Target, a methyltransferase type 11 domain-containing protein: MRKTGMSTDLLLRRASAGLPCWVRNTQGARRALPLDRWMGGDSASPADRIADRVMLTGCHGATVDLGCGPGRLTAALVSAGVTALGVDSSFTAVQLTIRRGGVALHRDIFAPLPRSGNWDRVLLADGNIGIGGEPVRVLRRARELLQPRGIVIAEVDPPTTAGVRHELLRWETEHLAGDWFAWASVGVAAVSEVARVAGLRVIDVLQHANRHFVRMEWA

Starting binder: MSEEEREIEDPFRRARLLFDFLAEAGETIEEILEDPSVRALFSKMPDGPDEFKREVWELLEEFRERR

Folding the sequences together gives this model.
């Protein structure tokens, strides 16, 4: 039976209903998705909630959350009175973000966005530095969005990811598979070089519960 | 239920924030009203009294005056 392509929208609807989903690479290996972490709130472990606070504590001033997903970070910032905006190419992600008290736009992160050149913070949580398999391009985009004294806060992989790993992935459920998409994983030991090529400089690396967060400024 | 009441109470603040963002991006009022993200936010508002619709319109006009 020919499989119908599965959009991120369908994936997020299934995840919000508690149905299992994973990613598969071209070599057949599959990885569980951290759906409880993405949903946040009572679904997240205590360690994941603390890790999220590590990122949120650094968000001073106007903050854009690139690839906001179901909006756990964006909603937390809006609730705290921060001028924050989520951006996601999945309309379901935008709906979920709005449902939980956030503000989000249904946009590609590379399309024109509000406040370009004037954001105080750009967030790239959950490995979103790897969107499209082009982490340098993602960081250049984040740099374009920032005001000159602004900070990029990005989550990167632990040291077990050597360098930058490029993959083709697809979303899967028991009965459906999505289209192949490019992704990159950037290990914490490699992030300074990726940042340098993008015109950024790493100024701090924070860690909690094997999750790694880097702060970057204009080089 | 209490959380549902909080969400209703909050929509104007969030509408203001979203409109400010879209206006900074150069969108016209017509473009803002047709934006899927704006429509998603309004779908959470009560299908309600003309007073509510008037408040949304006043928010848009307030934005124009700030420009």
């Amino acid at each position: 039976m020919r499989k119908t392509g599965m959009s991120t929208d369908l994936l997020l609807r299934r995840a919000s209903a508690g149905l299992p989903c994973w990613v598969r690479n071209t070599q057949g290996a599959r990885r569980a998705l951290p759906l409880d972490r993405w949903m946040g709130g009572d679904s997240a472990s205590p360690a994941d909630r603390i890790a999220d606070r590590v990122m949120l504590t650094g968000c001073h001033g106007a903050t854009v959350d690139l690839g906001c997903g179901p909006g756990r970070l964006t909603a937390a910032l809006v609730s705290a009175g921060v001028t924050a905006l989520g951006v996601d190419s999945s309309f379901t992600a935008v709906q979920l973000t709005i449902r939980r008290g956030g503000v989000a736009l249904h946009r590609d992160i590379f399309a024109p966005l509000p406040r370009s050149g004037n954001w105080d913070r750009v967030l790239l949580a959950d490995g979103n530095i790897g969107i499209g398999g082009e982490p340098v391009r993602v960081l250049r985009r984040a740099r374009e969005l920032l005001q000159p004294r602004g900070i990029v806060i990005a989550e990167v992989d632990p040291p077990t990811t050597a360098g930058v790993r490029h993959e083709l992935l697809r979303w899967e459920t028991e009965h459906l598979a999505g289209d192949w998409f490019a992704w990159a994983s950037v290990g914490v030991a490699a992030v300074s070089e990726v940042a340098r090529v993008a015109g950024l400089r790493v100024i701090d690396v924070l860690q909690h519960a094997n999750r790694h967060f880097v702060r970057m400024e204009w080089a | 239920m209490s959380e549902e009441e909080r969400e209703i109470e909050d929509p104007f603040r969030r509408a203001r924030l979203l409109f400010d963002f879209l206006a900074e991006a150069g969108e016209t009022i017509e473009e803002i009203l047709e934006d899927p993200s704006v429509r998603a936010l309004f779908s959470k508002m009560p299908d309600g009294p003309d007073e509510f619709k008037r408040e949304v319109w006043e928010l848009l006009e307030e934005f124009r005056e700030r420009r």

All structures were computer models, and all effects on binding were predicted from them rather than measured.

The first step, binder changes F21E and L22I, counted as a predicted loss for binding and was dropped. The variant could not be placed reliably. Binder F21 had rested against target T83, A84, L85, V103, P114, R115 and W119, and binder L22 against target L105. A charge probably suited that largely nonpolar patch poorly, although L22I may have contributed.

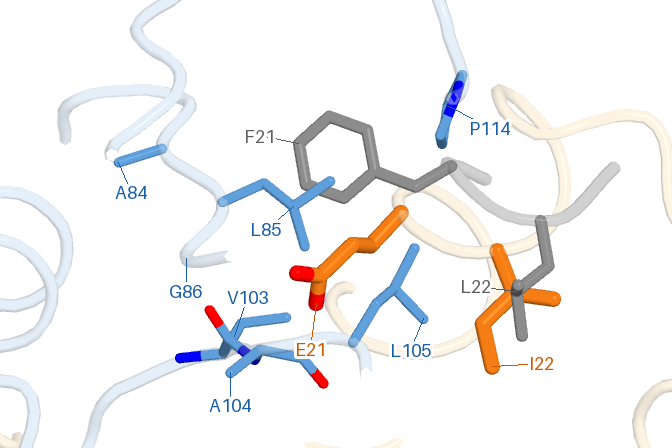
Binder F21E and L22I overlaid on the earlier pose, with old side chains gray, new ones orange and target residues, including L85, V103 and L105, blue. These views use one predicted model apiece and draw its polar contacts as dashes; the text follows the consensus of the predictions, so the two can differ.

According to the structural model, E24R with E27V decreased binding, and no dependable pose emerged. Binder E24 and E27 had formed salt bridges with target R115 and R107, respectively. Removing both acids plausibly spoiled the charge match with these arginines.

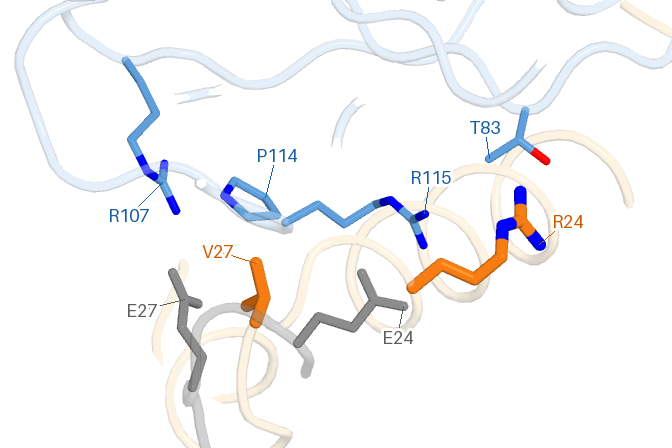
E24R and E27V overlaid on the earlier pose, with target R107 and R115.

With E7R and L17Y, predicted affinity worsened. In the binder's first helix, E7 had only grazed target R99, while L17 lay against target V103. Tyrosine may have been too bulky there, but the variant's placement was too uncertain to tell.

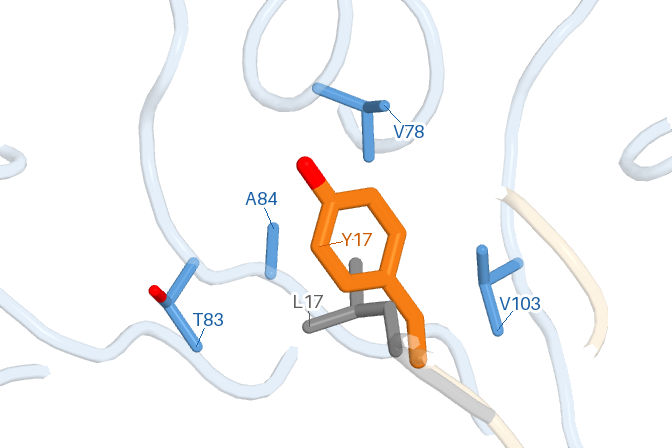
L17Y with target V78, T83, A84 and V103.

Following L18F and E24W, modelled binding was reduced and the pose was unresolved. Binder L18 had contacted target V103 and L105, where a larger ring might not fit. The tryptophan also removed the acid facing target R115.

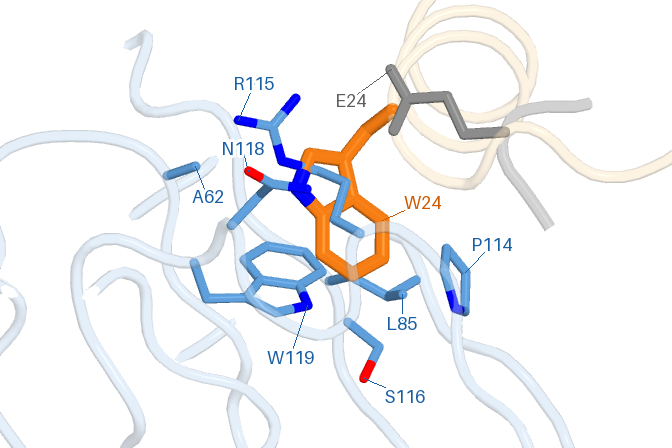
E24W overlaid on the earlier pose, with target P114, R115 and W119.

The prediction for L18W with P36F read as a probable loss in affinity. Binder P36, in the third helix, had sat against target F91. Enlarging both it and binder L18 may have crowded the interface, though no reliable pose was available to show this.

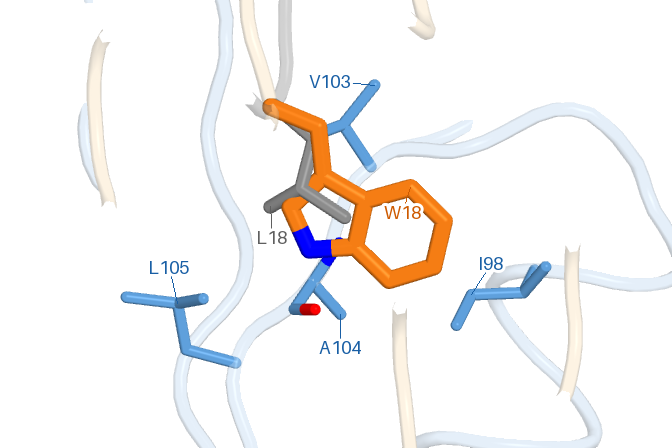
L18W with target I98, V103, A104 and L105.

In terms of predicted binding, the variant with R14H and L18I was impaired, and its position was ill defined. Binder R14 had lain across target V78, G101 and V103 and hydrogen-bonded to the backbone of target I98 and G102. Histidine probably lacked that reach, but its effect was not separated from that of the isoleucine.

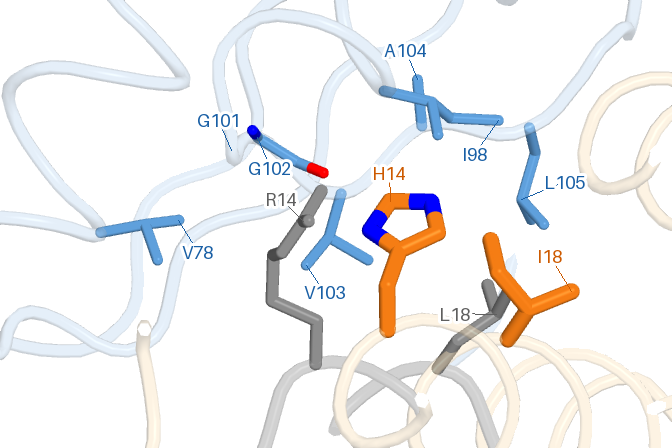
R14H and L18I with target V78, I98, G102 and V103.

A40R with L41I was judged a predicted loss for binding, leaving the starting design as the running best. Binder A40 had touched target F91, and binder L41 target I98. The variant had no trustworthy pose; a long, charged arginine or a differently branched isoleucine may have fitted this hydrophobic surface badly.

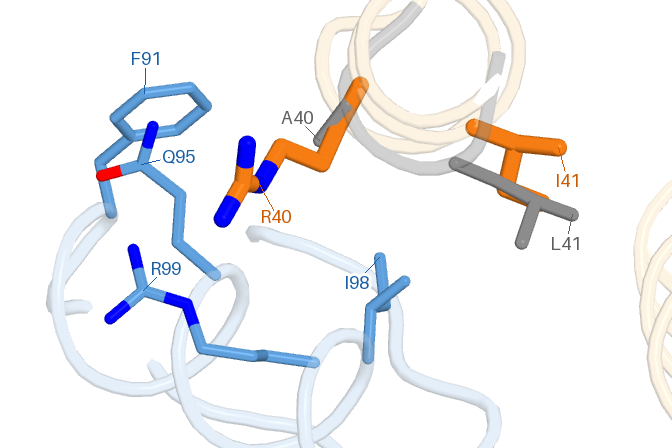
A40R and L41I with target F91, Q95, I98 and R99.

In the structural model, A40V with W57Q increased binding, and both changes were carried forward. Binder V40 kept the contact with target F91 and added target Q95 and I98, suggesting that a modestly larger nonpolar group filled spare room. Binder position 57 made no consistent target contact before or after, though an indirect contribution remained possible.

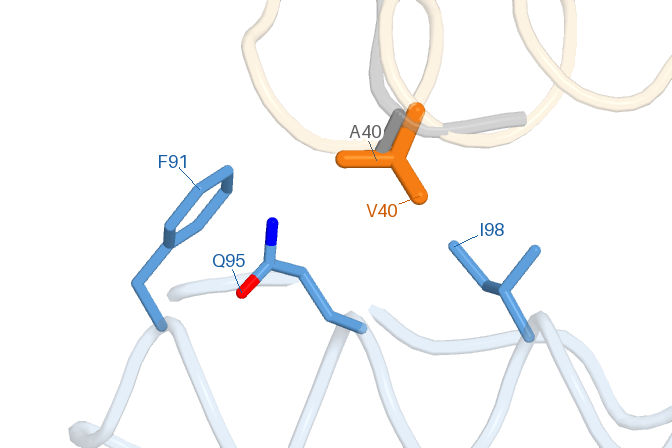
A40V with target F91, Q95 and I98.

With E24D and P36E, computed affinity improved, giving a new running best. Binder E36 still lay against target F91 and gained a hydrogen bond to target H106, which a proline side chain cannot form. The shorter binder D24 lost the salt bridge to target R115 and only brushed that residue, so the bridge appeared dispensable here.

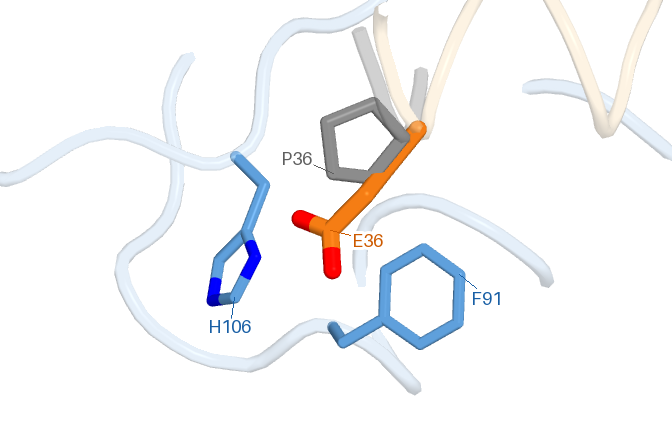
P36E with target F91 and H106.

Following F21L and K44P, predicted binding was sharply reduced, and neither was kept. Binder L21 retained target L85, P114, R115 and W119 but lost T83, A84 and V103, and binder L17 also came away from target V103. Binder P44 gave up the lysine's contact with target R99. Both an underfilled patch and a proline-distorted helix were plausible causes.

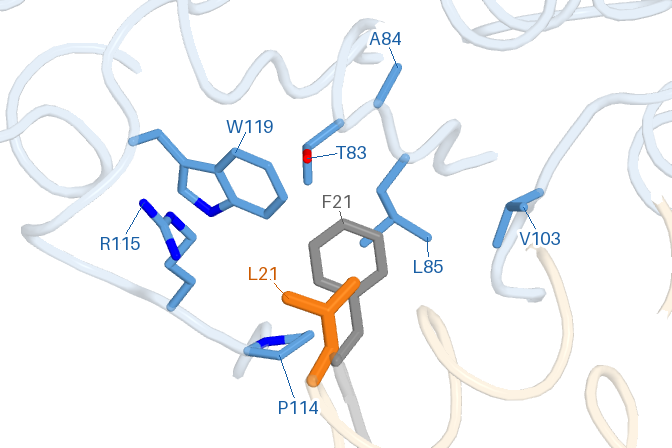
F21L with target T83, L85, V103, P114 and W119.

L41F with K44E read as a probable gain in modelled affinity and became the running best. Binder F41 contacted target I98, as leucine had. Binder E44 rested on target I98 and R99, hydrogen-bonded to target Q95 and formed a salt bridge with R99. Replacing a like charge with an opposite one probably helped, although it was not tested alone. Elsewhere, binder E36 settled against target H106, and binder S37 lost its hydrogen bond to the backbone of target A104.

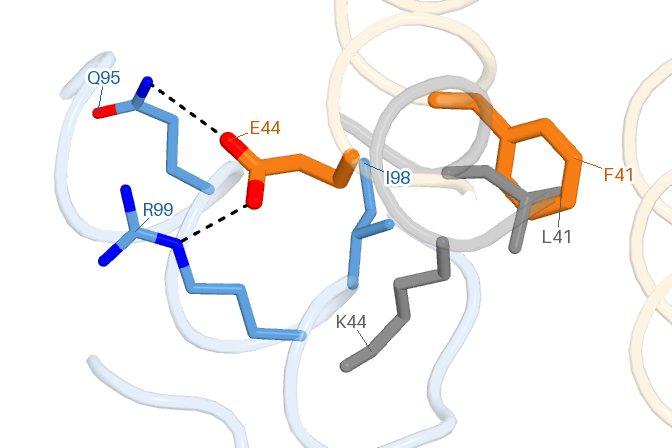
L41F and K44E with target Q95, I98 and R99, the old binder overlaid on the new pose.

Predicted binding of the variant with L17Q and V38T was impaired, and it was set aside. Binder L17 had packed against target T83 and V103, whereas the polar glutamine only skimmed them, perhaps weakening hydrophobic contact. Binder position 38 had no stable target contact. New packing of binder D24 on target R115 and binder E44 on target Q95 did not compensate.

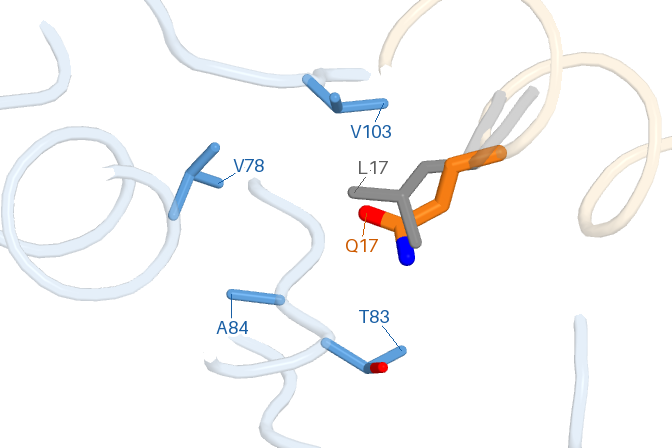
L17Q with target V78, T83, A84 and V103.

L22M with D35M counted as a large predicted loss for binding and was discarded. Binder M22 still contacted target L105, but binder M35 lost the aspartate's salt bridge to target R107, while binder D24 gained one to target R115. The missing charge or the greater flexibility of methionine could have been responsible.

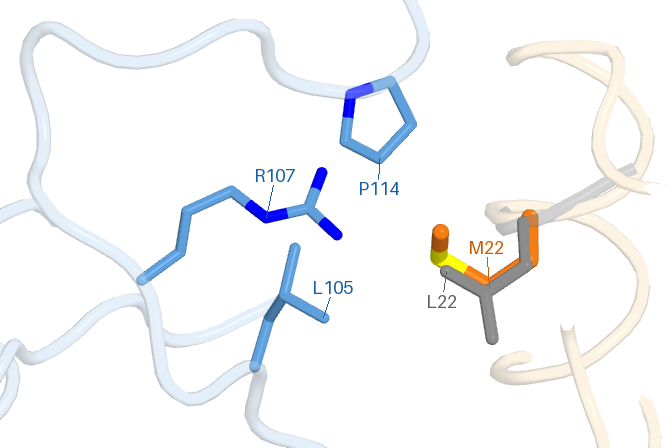
L22M with target L105, R107 and P114.

According to the model, A25E with R39Q left binding essentially unaffected, so the running best stood. Binder E25 kept the alanine's contact with target P114 and added a salt bridge to target R107; binder position 39 made no lasting contact in either form. The contacts did not explain the lack of a gain.

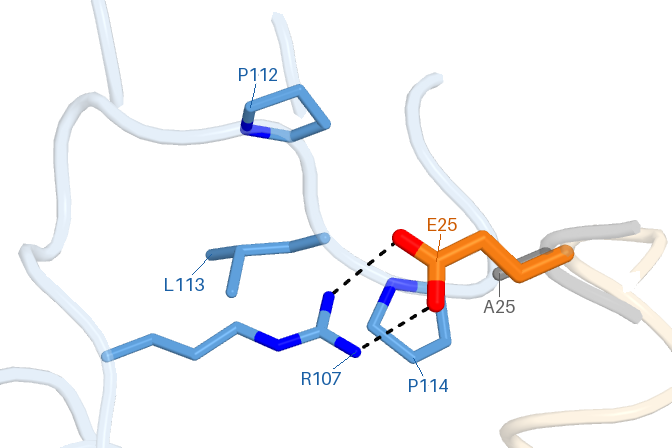
A25E with target R107, P112, L113 and P114.

With A25E and L60I, predicted affinity improved, and both entered the running best. Binder E25 again paired with target R107 and touched target P114, this time also reaching target L113. Binder position 60 had no persistent target contact. The difference from the preceding step may therefore have reflected an indirect effect of L60I or R39Q.

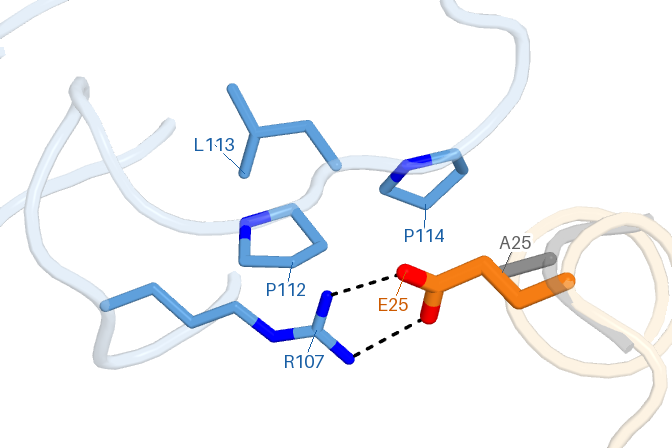
A25E beside target R107, L113 and P114.

Following S2T and D35N, computed binding was about the same, and neither was adopted. Binder position 2 did not steadily engage the target. Binder D35 by now only grazed target L105 and R107, as did N35; its charge may have mattered less once binder E25 was paired with that arginine.

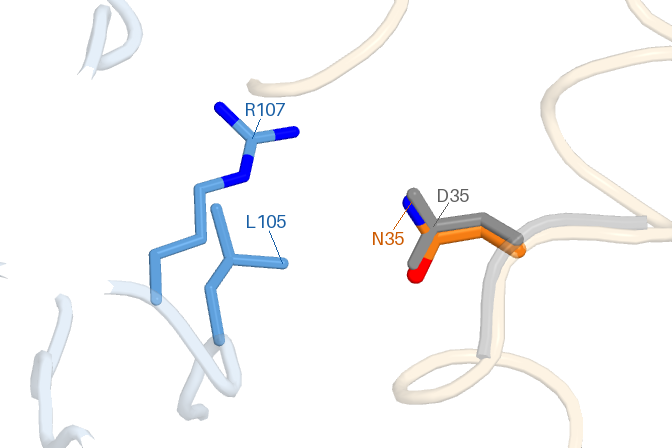
D35N with target L105 and R107.

The prediction for D35Y with E44Q pointed to a large loss in affinity, and the pair was rejected. Binder Q44 hydrogen-bonded to the backbone of target Q95 and R99 but lacked the salt bridge to R99. Binder Y35 hydrogen-bonded to target R107, while binder E27 lost its bridge there. The lost charge pairs probably outweighed these bonds and the one restored between binder S37 and target A104.

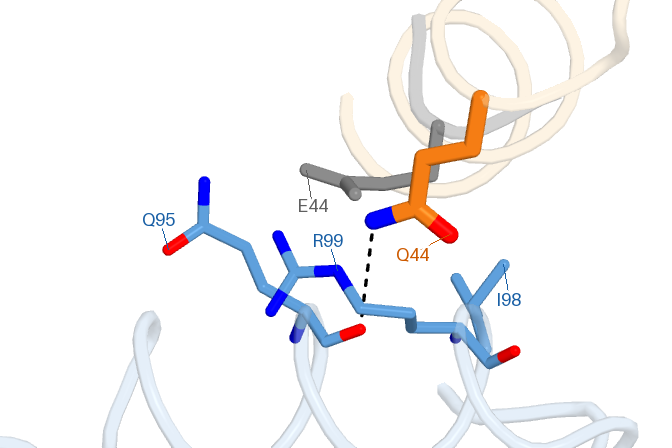
E44Q with target Q95, I98 and R99.

In modelled binding, the variant with S2T and E25L was essentially unchanged, and it was not retained. Binder T2 made no steady contact. Binder L25 lost the salt bridge to target R107 but lay along target P112, L113 and P114, suggesting that broader nonpolar packing could stand in for the charge pair.

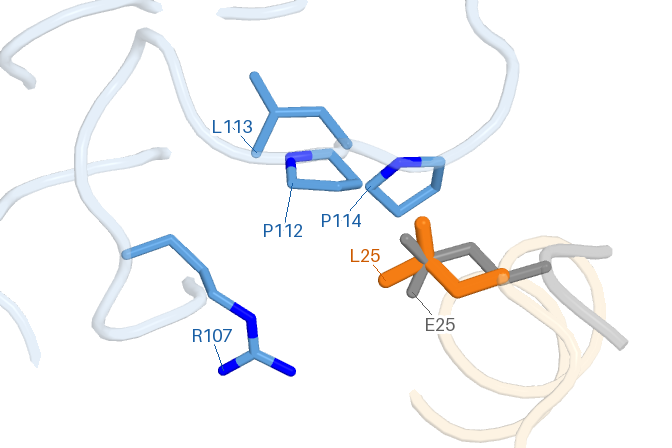
E25L with target R107, P112, L113 and P114.

The best design overall carried E24D, A25E, P36E, A40V, L41F, K44E, W57Q and L60I. It was predicted to bind far better than the starting design, through a confidently modelled interface.

Final binder: MSEEEREIEDPFRRARLLFDFLADEGETIEEILEDESVRVFFSEMPDGPDEFKREVQELIEEFRERR

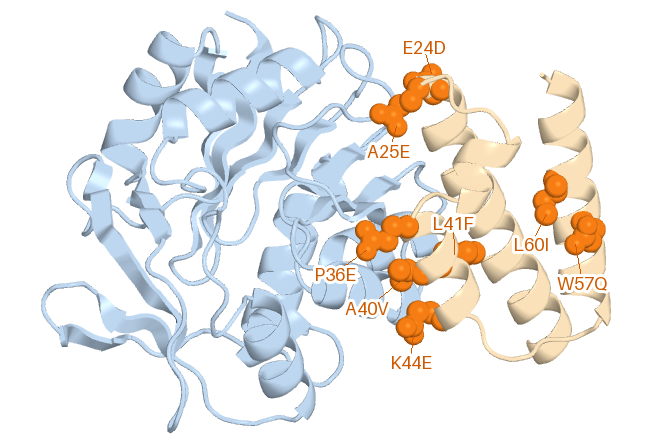
The final complex, with the target pale blue, the binder pale orange and side chains that differ from the start as orange spheres.

The predictions favored a hydrophobic center bordered by acids, although paired changes left individual contributions uncertain. On the binder's first helix, they favored aromatic F21 on the patch around target L85, P114 and W119, leucines at 17, 18 and 22 over target V103 and L105, and a long R14 reaching the target backbone. On its third helix, they favored compact V40 and hydrophobic F41 at the surface formed by target F91 and I98, with E36 and S37 hydrogen-bonding to target H106.

Around this center, binder E44 paired with target R99, binder E25 and E27 paired with target R107, and binder D24 met target R115. Leucine at binder position 25 and, alongside E25, asparagine at 35 were tolerated. The predictions disfavored variants that replaced binder R14 or F21, substituted the leucines at 17, 18 or 22, put arginine at 40 or a large residue at 35, introduced proline at 44, or removed the negative charge at 27 or 44.